User: What chemical problem does this site on the tetratricopeptide repeat-containing protein from Polaromonas sp. YR568 pose for an antibody?

Expert: Its largely helical surface mixes leucines and isoleucines with charged and polar side chains. A binder has to cover the greasy parts without stranding the polar groups beside them. All structures and binding changes here are computed, not measured in a laboratory.

User: Here is the target: MAPGDFYMLGSLQAEMKKIEPAIHSLEHEIQLSLTLSESYYLCSSAIILASLLIEAGDIPEAKKILKLVDPGEGGFIPHVGYKTKVELLARVEEKLKK

And the starting Fv, numbered sequentially along each chain: VH: QVQLVQSGAEVKKPGSSVKVSCKASGGTFNNPLISWVRQAPGQGLEWMGWIALLKDFTNYAQKFQGRVIITADESSNTAYMELNSLKSEDTAVYYCAKALYYEDPDGYPTIYQGLGIWGQGTMVTVSS VL: DIVLTQTPLSLPVSLGDQASISCRSSQSLPDSSGQGHLHWYLQKPGQSPKLLIYKASNRASGVPDRFSGSGSGTDFTLKISRVEAEDLGVYFCSQERFLSPLTFGAGTKLELK

This is the structural model for those sequences.
């Protein structure tokens, strides 16, 4: 196993639209990042995971995961493109109004 | 083996606060995910929250949100749980617990294995 | 929050009996490997809890093979093939999904008849 393996797997699964497996892979990478105190894949994984959670309607969990992302940070999301924390929080508010 | 050693028993009055410490002995925290779990006399286990040192990331049980503060000091290998506005129903044994991971042959943690290392517990009694 | 319902709450046994403890989750407990996020702990009298089974079916280090866990989705079972005196105590199931609140079942007390 190497750092980022679950990020790469989760990103691929999201690209293939295998949403539940993608969520689990990205959660795994984030948990390992926190365990190792290593941040390189943390932001990237959190951004993709938050996007998947928002679209799945898991708003409380999406907001929690976004706390791991620093202000001004963002990342690429399969099928969506580059999004910042601020943009994802705006999406959260949009979902809550529905 | 890492052991978690907690501070001693405390007797507190309603409305006061308590801060319980949890120190890693025989190593470092190594794994920064420390949970706090309490158990009222004769009752089950109740999770209060956990902390990850990276980003000072905490996750609190909703029941304790606003009353609990979980912190850690990496330099002293000590985690803390502070519970404010104590009531008699807060009388319990408070445990800290550390997650375990299976390490692959290269020593890399890969598989979450639950809360495998527990402190000895700290009895907190809240009475007038 | 995910609610875990344990049955029975009390399980009187004789030494040598087979014991079976159920844990039912209010929500399905998915996991990327097909194993649940469900764990089992044993708390002996006067002691801290001890991890027994992780991810539904895996024995923690040092746990005898008379303990086995099974189940997926919402229904999980812990079995003890032959109860020994050292197995007496309270058994808790837990779910420990990342970012969700960790929750415990109410416990099952394994005690002598």
């Amino acid at each position: 196993m190497a750092p980022g393996d679950f990020y790469m797997l989760g990103s691929l699964q999201a690209e293939m639209k295998k949403i539940e497996p993608a969520i689990h892979s990205l959660e795994h990478e984030i948990q390992l990042s926190l365990t190792l105190s290593e941040s390189y894949y943390l932001c990237s994984s959190a951004i993709i995971l938050a996007s998947l959670l928002i679209e799945a309607g898991d708003i409380p969990e999406a907001k929690k995961i976004l706390k791991l992302v620093d202000p001004g940070e963002g990342g690429f999301i399969p099928h969506v493109g580059y999004k910042t924390k601020v943009e994802l929080l705006a999406r959260v508010e949009e979902k809550l109004k529905k | 083996q890492v052991q978690l050693v907690q501070s001693g028993a405390e007797v507190k009055k309603p409305g006061s606060s308590v801060k319980v410490s949890c120190k890693a002995s025989g190593g470092t925290f190594n794994n920064p995910l420390i949970s706090w779990v309490r158990q009222a006399p004769g009752q089950g286990l109740e999770w209060m929250g956990w902390i990850a040192l990276l980003k000072d990331f905490t996750n609190y049980a909703q029941k304790f949100q606003g009353r609990v503060i979980i912190t850690a000091d990496e330099s002293s290998n000590t985690a803390y749980m502070e519970l404010n506005s104590l009531k008699s129903e807060d009388t319990a044994v408070y445990y800290c617990a550390k997650a375990l991971y299976y390490e692959d042959p290269d020593g890399y943690p890969t598989i979450y294995q639950g809360l495998g290392i527990w402190g000895q517990g700290t009895m907190v009694t809240v009475s007038s | 929050d995910i609610v875990l319902t344990q049955t029975p709450l009390s399980l009187p046994v004789s030494l040598g009996d087979q014991a079976s403890i159920s844990c039912r989750s209010s929500q399905s407990l998915p996991d990327s490997s097909g194993q649940g996020h469900l764990h089992w702990y044993l708390q002996k009298p006067g002691q801290s809890p001890k991890l027994l089974i992780y991810k539904a079916s895996n024995r923690a280090s040092g746990v005898p093979d008379r303990f086995s866990g099974s189940g997926s989705g919402t229904d999980f079972t812990l079995k003890i093939s032959r109860v020994e005196a050292e197995d007496l105590g309270v058994y808790f199931c837990s779910q420990e999904r990342f970012l969700s609140p960790l929750t415990f079942g109410a416990g099952t007390k394994l005690e002598l008849k």

What happens with heavy N31T, light F98Y and light L99Y together?

Expert: This mutant is predicted to bind much worse. In the parent sequence, heavy N31 rests on target T35, light F98 on target E27, I30, Q31 and L34, and light L99 on target I65. The tyrosines may crowd those surfaces, but the mutant has no reliable pose to confirm it.

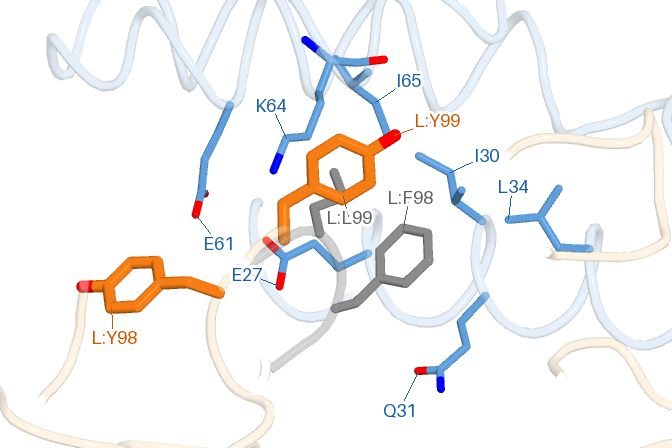
Light L99Y and F98Y overlaid on the parent pose near target I30, Q31 and I65, with old side chains gray, new ones orange and target residues blue. Dashes in these pictures mark polar contacts in a single prediction; the text goes by what most predictions agree on, which may be fewer bonds.

User: And heavy N31S and F57E with light D31S?

Expert: Computed binding goes down sharply. Heavy F57, in CDR-H2, lies against target K64 and L68, while light D31 has no lasting contact. Glutamate would cover a leucine poorly, though the placement is uncertain and any of the replacements could contribute.

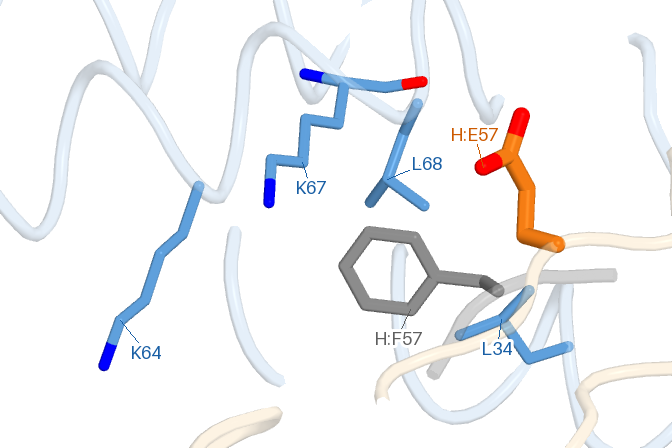
Heavy F57E beside target L34, K64, K67 and L68.

User: How about heavy N31D, P32R and L54I?

Expert: Together they are expected to hurt. Heavy P32 sits on target L34 and T35, and heavy L54 reaches target L34, S37, S39 and L42. New charges and different branching may disturb that fit, but no dependable complex emerges.

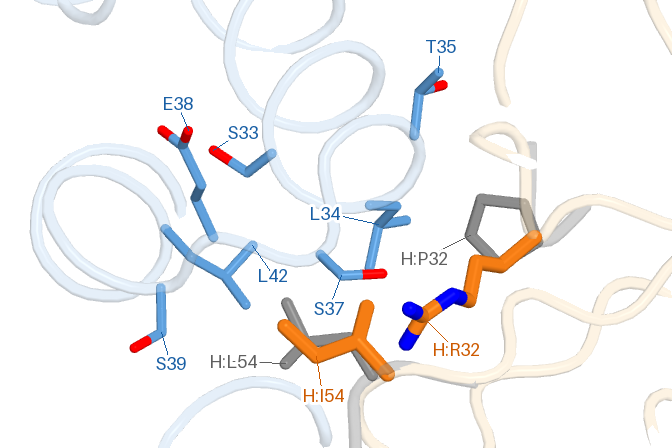
Heavy L54I and P32R near target L34, T35 and L42.

User: What do heavy L33Y and A52F do?

Expert: The pair is predicted to bind worse. Heavy L33 only grazes target L34 and T35, and the small heavy A52 already meets target L34. The new pose is unresolved, but I suspect there is too little room for two rings.

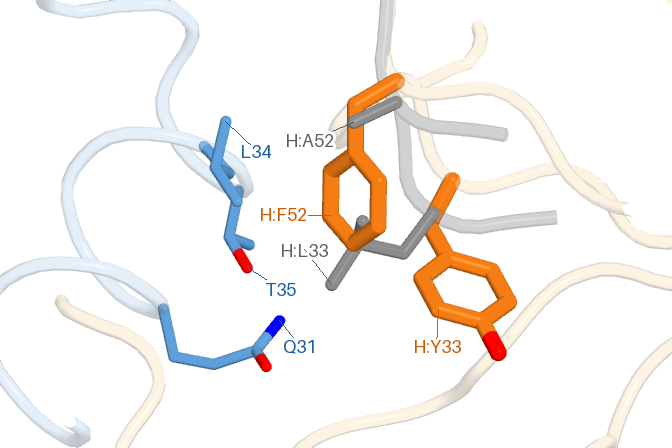
Heavy A52F and L33Y by target Q31, L34 and T35.

User: What about heavy F57T alone?

Expert: Computed binding goes down, and the model no longer places the antibody convincingly. Threonine is probably too short to replace the ring's cover of target L68 and K64, whose side chain is largely hydrocarbon.

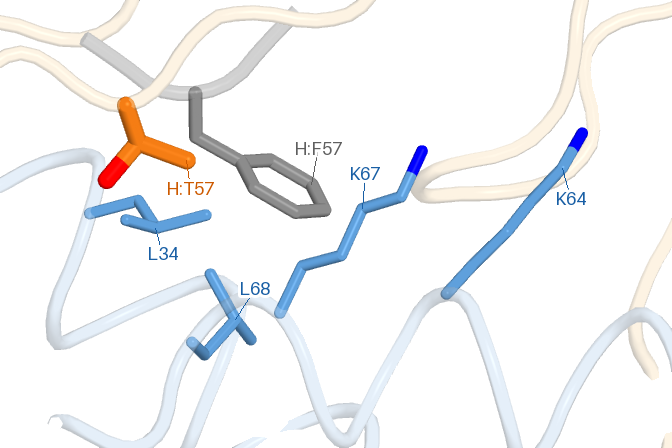
Heavy F57T facing target L34, K64 and L68.

User: And heavy P109M, in CDR-H3?

Expert: Predicted binding stays about level, so the parent sequence stands. The proline touches target L36, whereas methionine finds no regular partner. Heavy F57 gains contact with target L34, and heavy Y101 loses its hydrogen bond to target Q31. The proline's contact looks dispensable, or is offset by these shifts.

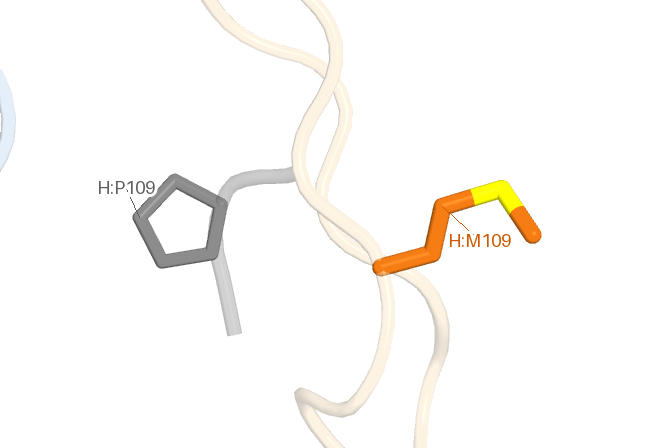
Heavy P109M, with the parent overlaid on the mutant pose and no target residue near enough to draw.

User: What comes of heavy K55R and Y101M with light L99F?

Expert: That combination is expected to hurt. Heavy K55 touches target L42 and forms a salt bridge with target D70, while heavy Y101 hydrogen-bonds to target Q31. Methionine cannot reproduce that hydroxyl, and light F99 would bring a ring toward target I65. Without a trustworthy pose, the cause stays open.

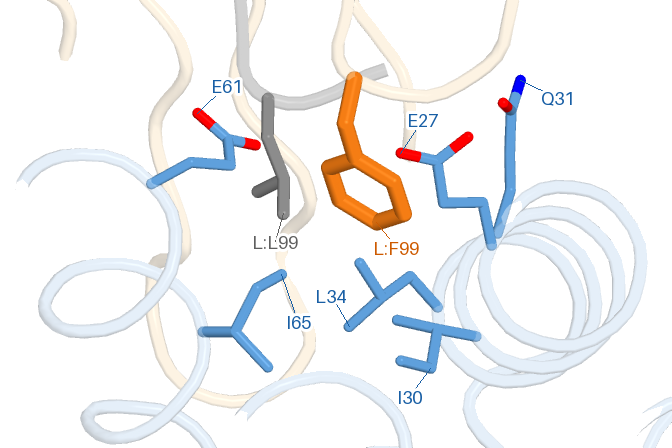
Light L99F near target I30, E61 and I65.

User: And heavy L54M and Y101H with light P30A?

Expert: Computed binding goes down a long way, and the pose becomes unclear. These replacements alter the leucine on target L34 and L42, the tyrosine on target Q31 and T35, and the CDR-L1 proline on target H24. Several small losses of fit may add up.

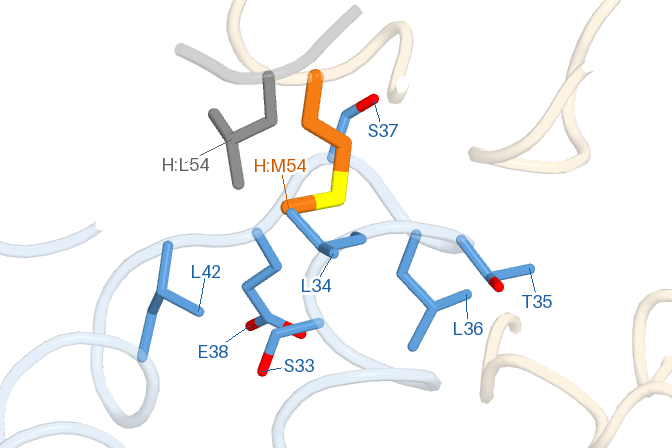
Heavy L54M overlaid on the parent pose near target L34, S37 and L42.

User: What does light S100R do?

Expert: It is predicted to bind better. This CDR-L3 serine has no persistent contact, but arginine forms salt bridges with target E27, D58 and E61, and also rests against E61. Reaching that acidic patch apparently outweighs losing the hydrogen bond from heavy Y101 to target Q31. This mutant becomes the parent sequence.

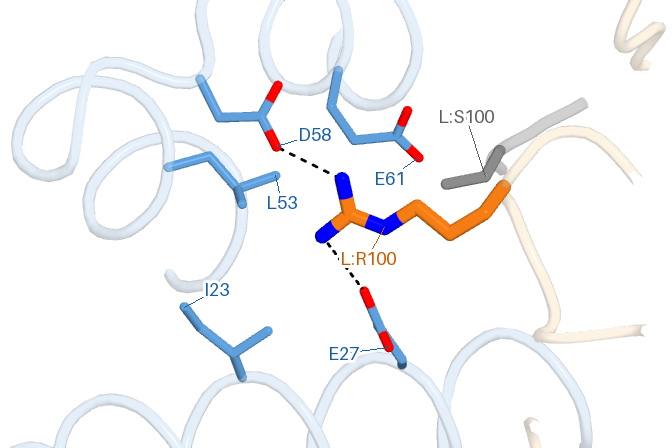
Light S100R with target E27, D58 and E61.

User: How do heavy L54P and P109L with light R97E fare?

Expert: They are expected to hurt badly. In this parent sequence, heavy P109 touches target L32, T35 and L36, and light R97 hydrogen-bonds to target H24 and pairs with target E27. Reversing that charge could matter, as could a proline bending CDR-H2 beside target L34. The modelled complex is too uncertain to say which.

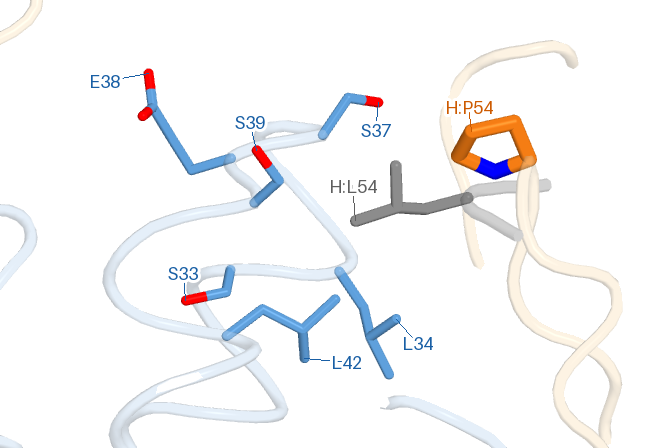
Heavy L54P near target L34, S37 and L42.

User: And heavy L54Y with light R97E?

Expert: Computed binding is essentially unchanged, and the parent sequence stays. The tyrosine still covers target L34, S37 and L42, exchanging S39 for E38. Light E97 sits near the like charge of target E27, and light R100 loses its bridge to target D58. New hydrogen bonds, from heavy N31 to target S37 and heavy Y101 to target Q31, may compensate. The charge reversal alone thus seems unlikely to explain the previous drop.

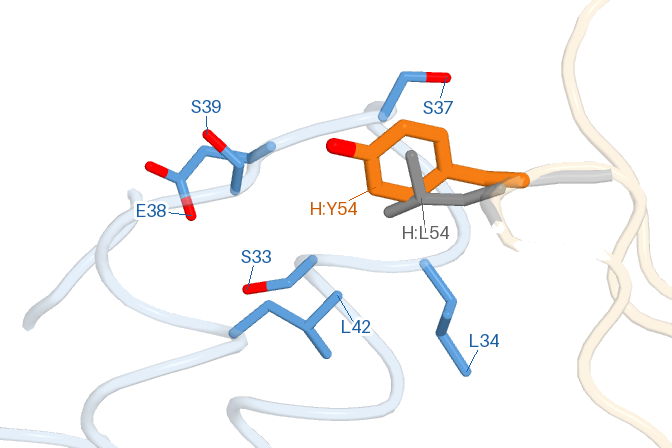
Heavy L54Y beside target L34, S37, E38 and L42.

User: What about heavy L54R and Y101E with light L99W?

Expert: This mutant is predicted to bind far worse, with no credible pose. It puts charges where heavy L54 meets target leucines and heavy Y101 meets target Q31. Tryptophan may also crowd the spot where light L99 touches target E27 and I65 and makes a backbone hydrogen bond to target K64.

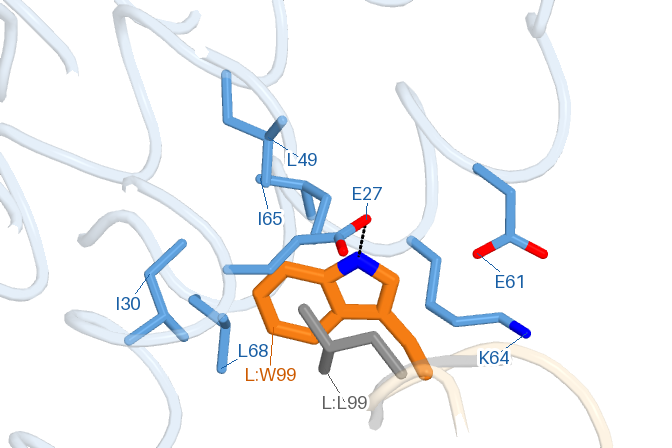
Light L99W near target E27, K64 and I65.

User: And heavy Y108D with light F98S?

Expert: Computed binding goes up. Heavy Y108 only brushes target M1 and P3, and the aspartate holds no contact. Light S98 gives up the ring's contacts with target I30 and L34, but touches target E27 and Q31 and hydrogen-bonds to target H28. Heavy L33 also reaches target Q31. A small hydroxyl side chain plausibly suits this polar stretch, though the pair does not separate the two effects. Both enter the parent sequence.

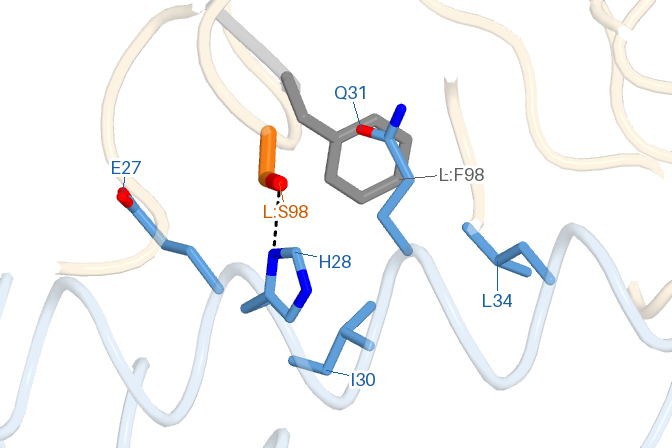
Light F98S by target E27, H28, I30, Q31 and L34.

User: What happens with heavy W50L, F57Y and I111M?

Expert: They are expected to hurt considerably. Leucine loses the contact heavy W50 makes with target L34. Heavy Y57 keeps target L34 and L68 but loses K64, and neither residue at heavy 111 engages the target steadily. Light E96 gains a hydrogen bond to target Q31 and light R97 meets target H24, which apparently cannot make up for the lost aromatic cover.

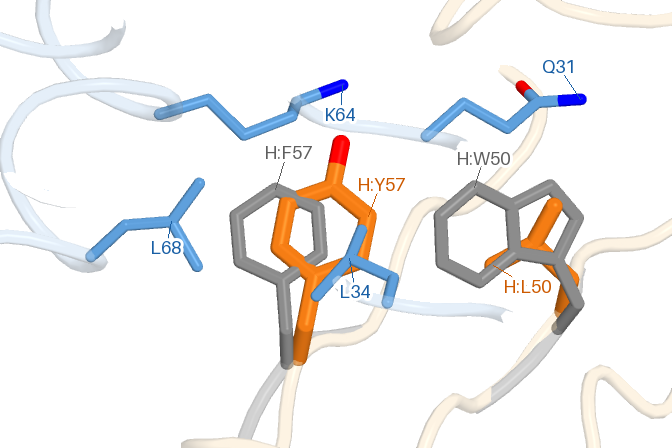
Heavy F57Y and W50L near target L34, K64 and L68.

User: And heavy L33I and Y112P with light L102T?

Expert: This mutant is predicted to bind better. Heavy I33 lies on target L34 and T35, where the leucine met Q31. Heavy P112 rests on target T35, where the tyrosine skimmed Q31. Light 102 stays out of contact. Heavy P32 also gains target T35, heavy Y101 hydrogen-bonds to that threonine's backbone, and light S33 meets target H24. Closer packing around target T35 may explain the gain, though no single replacement can be credited. All three are carried forward.

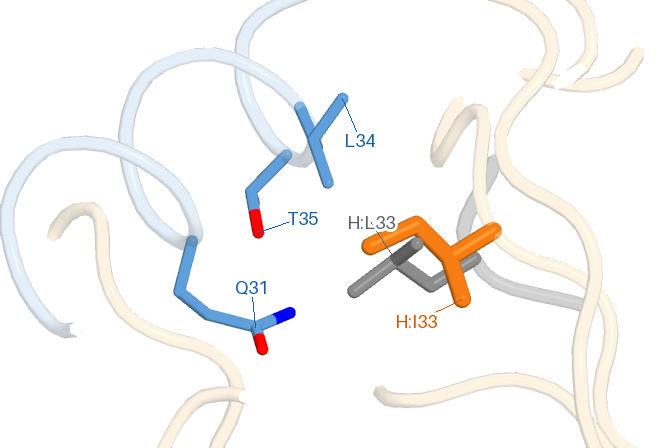
Heavy L33I beside target Q31, L34 and T35.

User: What does light S98F do?

Expert: Computed binding goes down steeply. The ring touches target E27, I30, Q31 and L34, but the hydrogen bond to target H28 disappears. Despite new contacts from heavy P112 and light L99, heavy P32, I33 and L54 lose target T35, L34 and L42, respectively. The ring may push the heavy chain out of position, and this lone replacement supports a role for serine in the earlier gain.

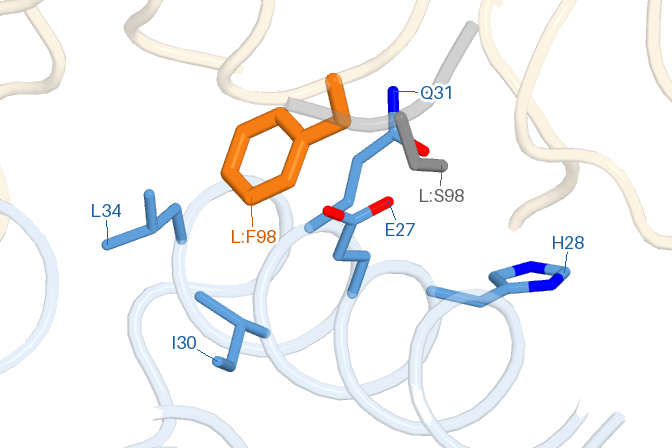
Light S98F against target E27, H28, I30, Q31 and L34.

User: Which design comes out best overall?

Expert: The one carrying heavy L33I, Y108D and Y112P with light F98S, S100R and L102T. It is predicted to bind far better than the start, with a confidently modelled interface.

Its sequence is: VH: QVQLVQSGAEVKKPGSSVKVSCKASGGTFNNPIISWVRQAPGQGLEWMGWIALLKDFTNYAQKFQGRVIITADESSNTAYMELNSLKSEDTAVYYCAKALYYEDPDGDPTIPQGLGIWGQGTMVTVSS VL: DIVLTQTPLSLPVSLGDQASISCRSSQSLPDSSGQGHLHWYLQKPGQSPKLLIYKASNRASGVPDRFSGSGSGTDFTLKISRVEAEDLGVYFCSQERSLRPTTFGAGTKLELK

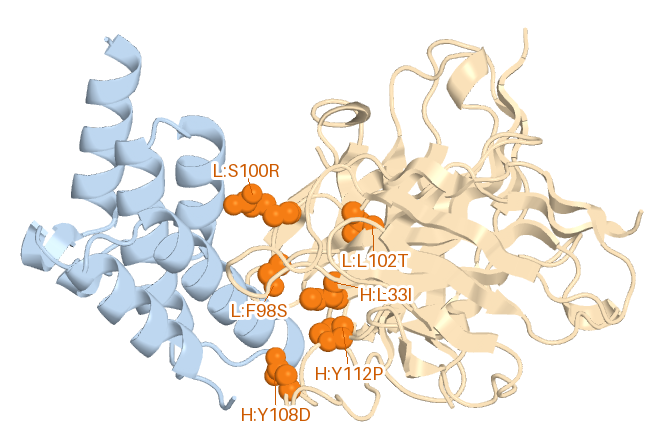
The final complex, with the target pale blue, the binder pale orange and side chains that differ from the start as orange spheres.

User: So what does this target want from a binder?

Expert: The predictions favor nonpolar cover over target L34, L42 and L68, supplied by heavy W50, A52, L54 and F57, with heavy K55 pairing with target D70 at the edge. Around target T35 they favor compact heavy P32, I33 and P112, plus the hydrogen bond from heavy Y101. Much of that rests on contacts and grouped replacements.

Single replacements give firmer support for phenylalanine at heavy 57, a small hydrogen-bonding serine at light 98 facing target H28, and arginine at light 100, which keeps its bridge to target E27 in the final model.

The predictions disfavor shrinking heavy 57 or putting a ring at light 98. More tentatively, they discourage rings at light 99 and heavy 52, and charge or proline at heavy 54.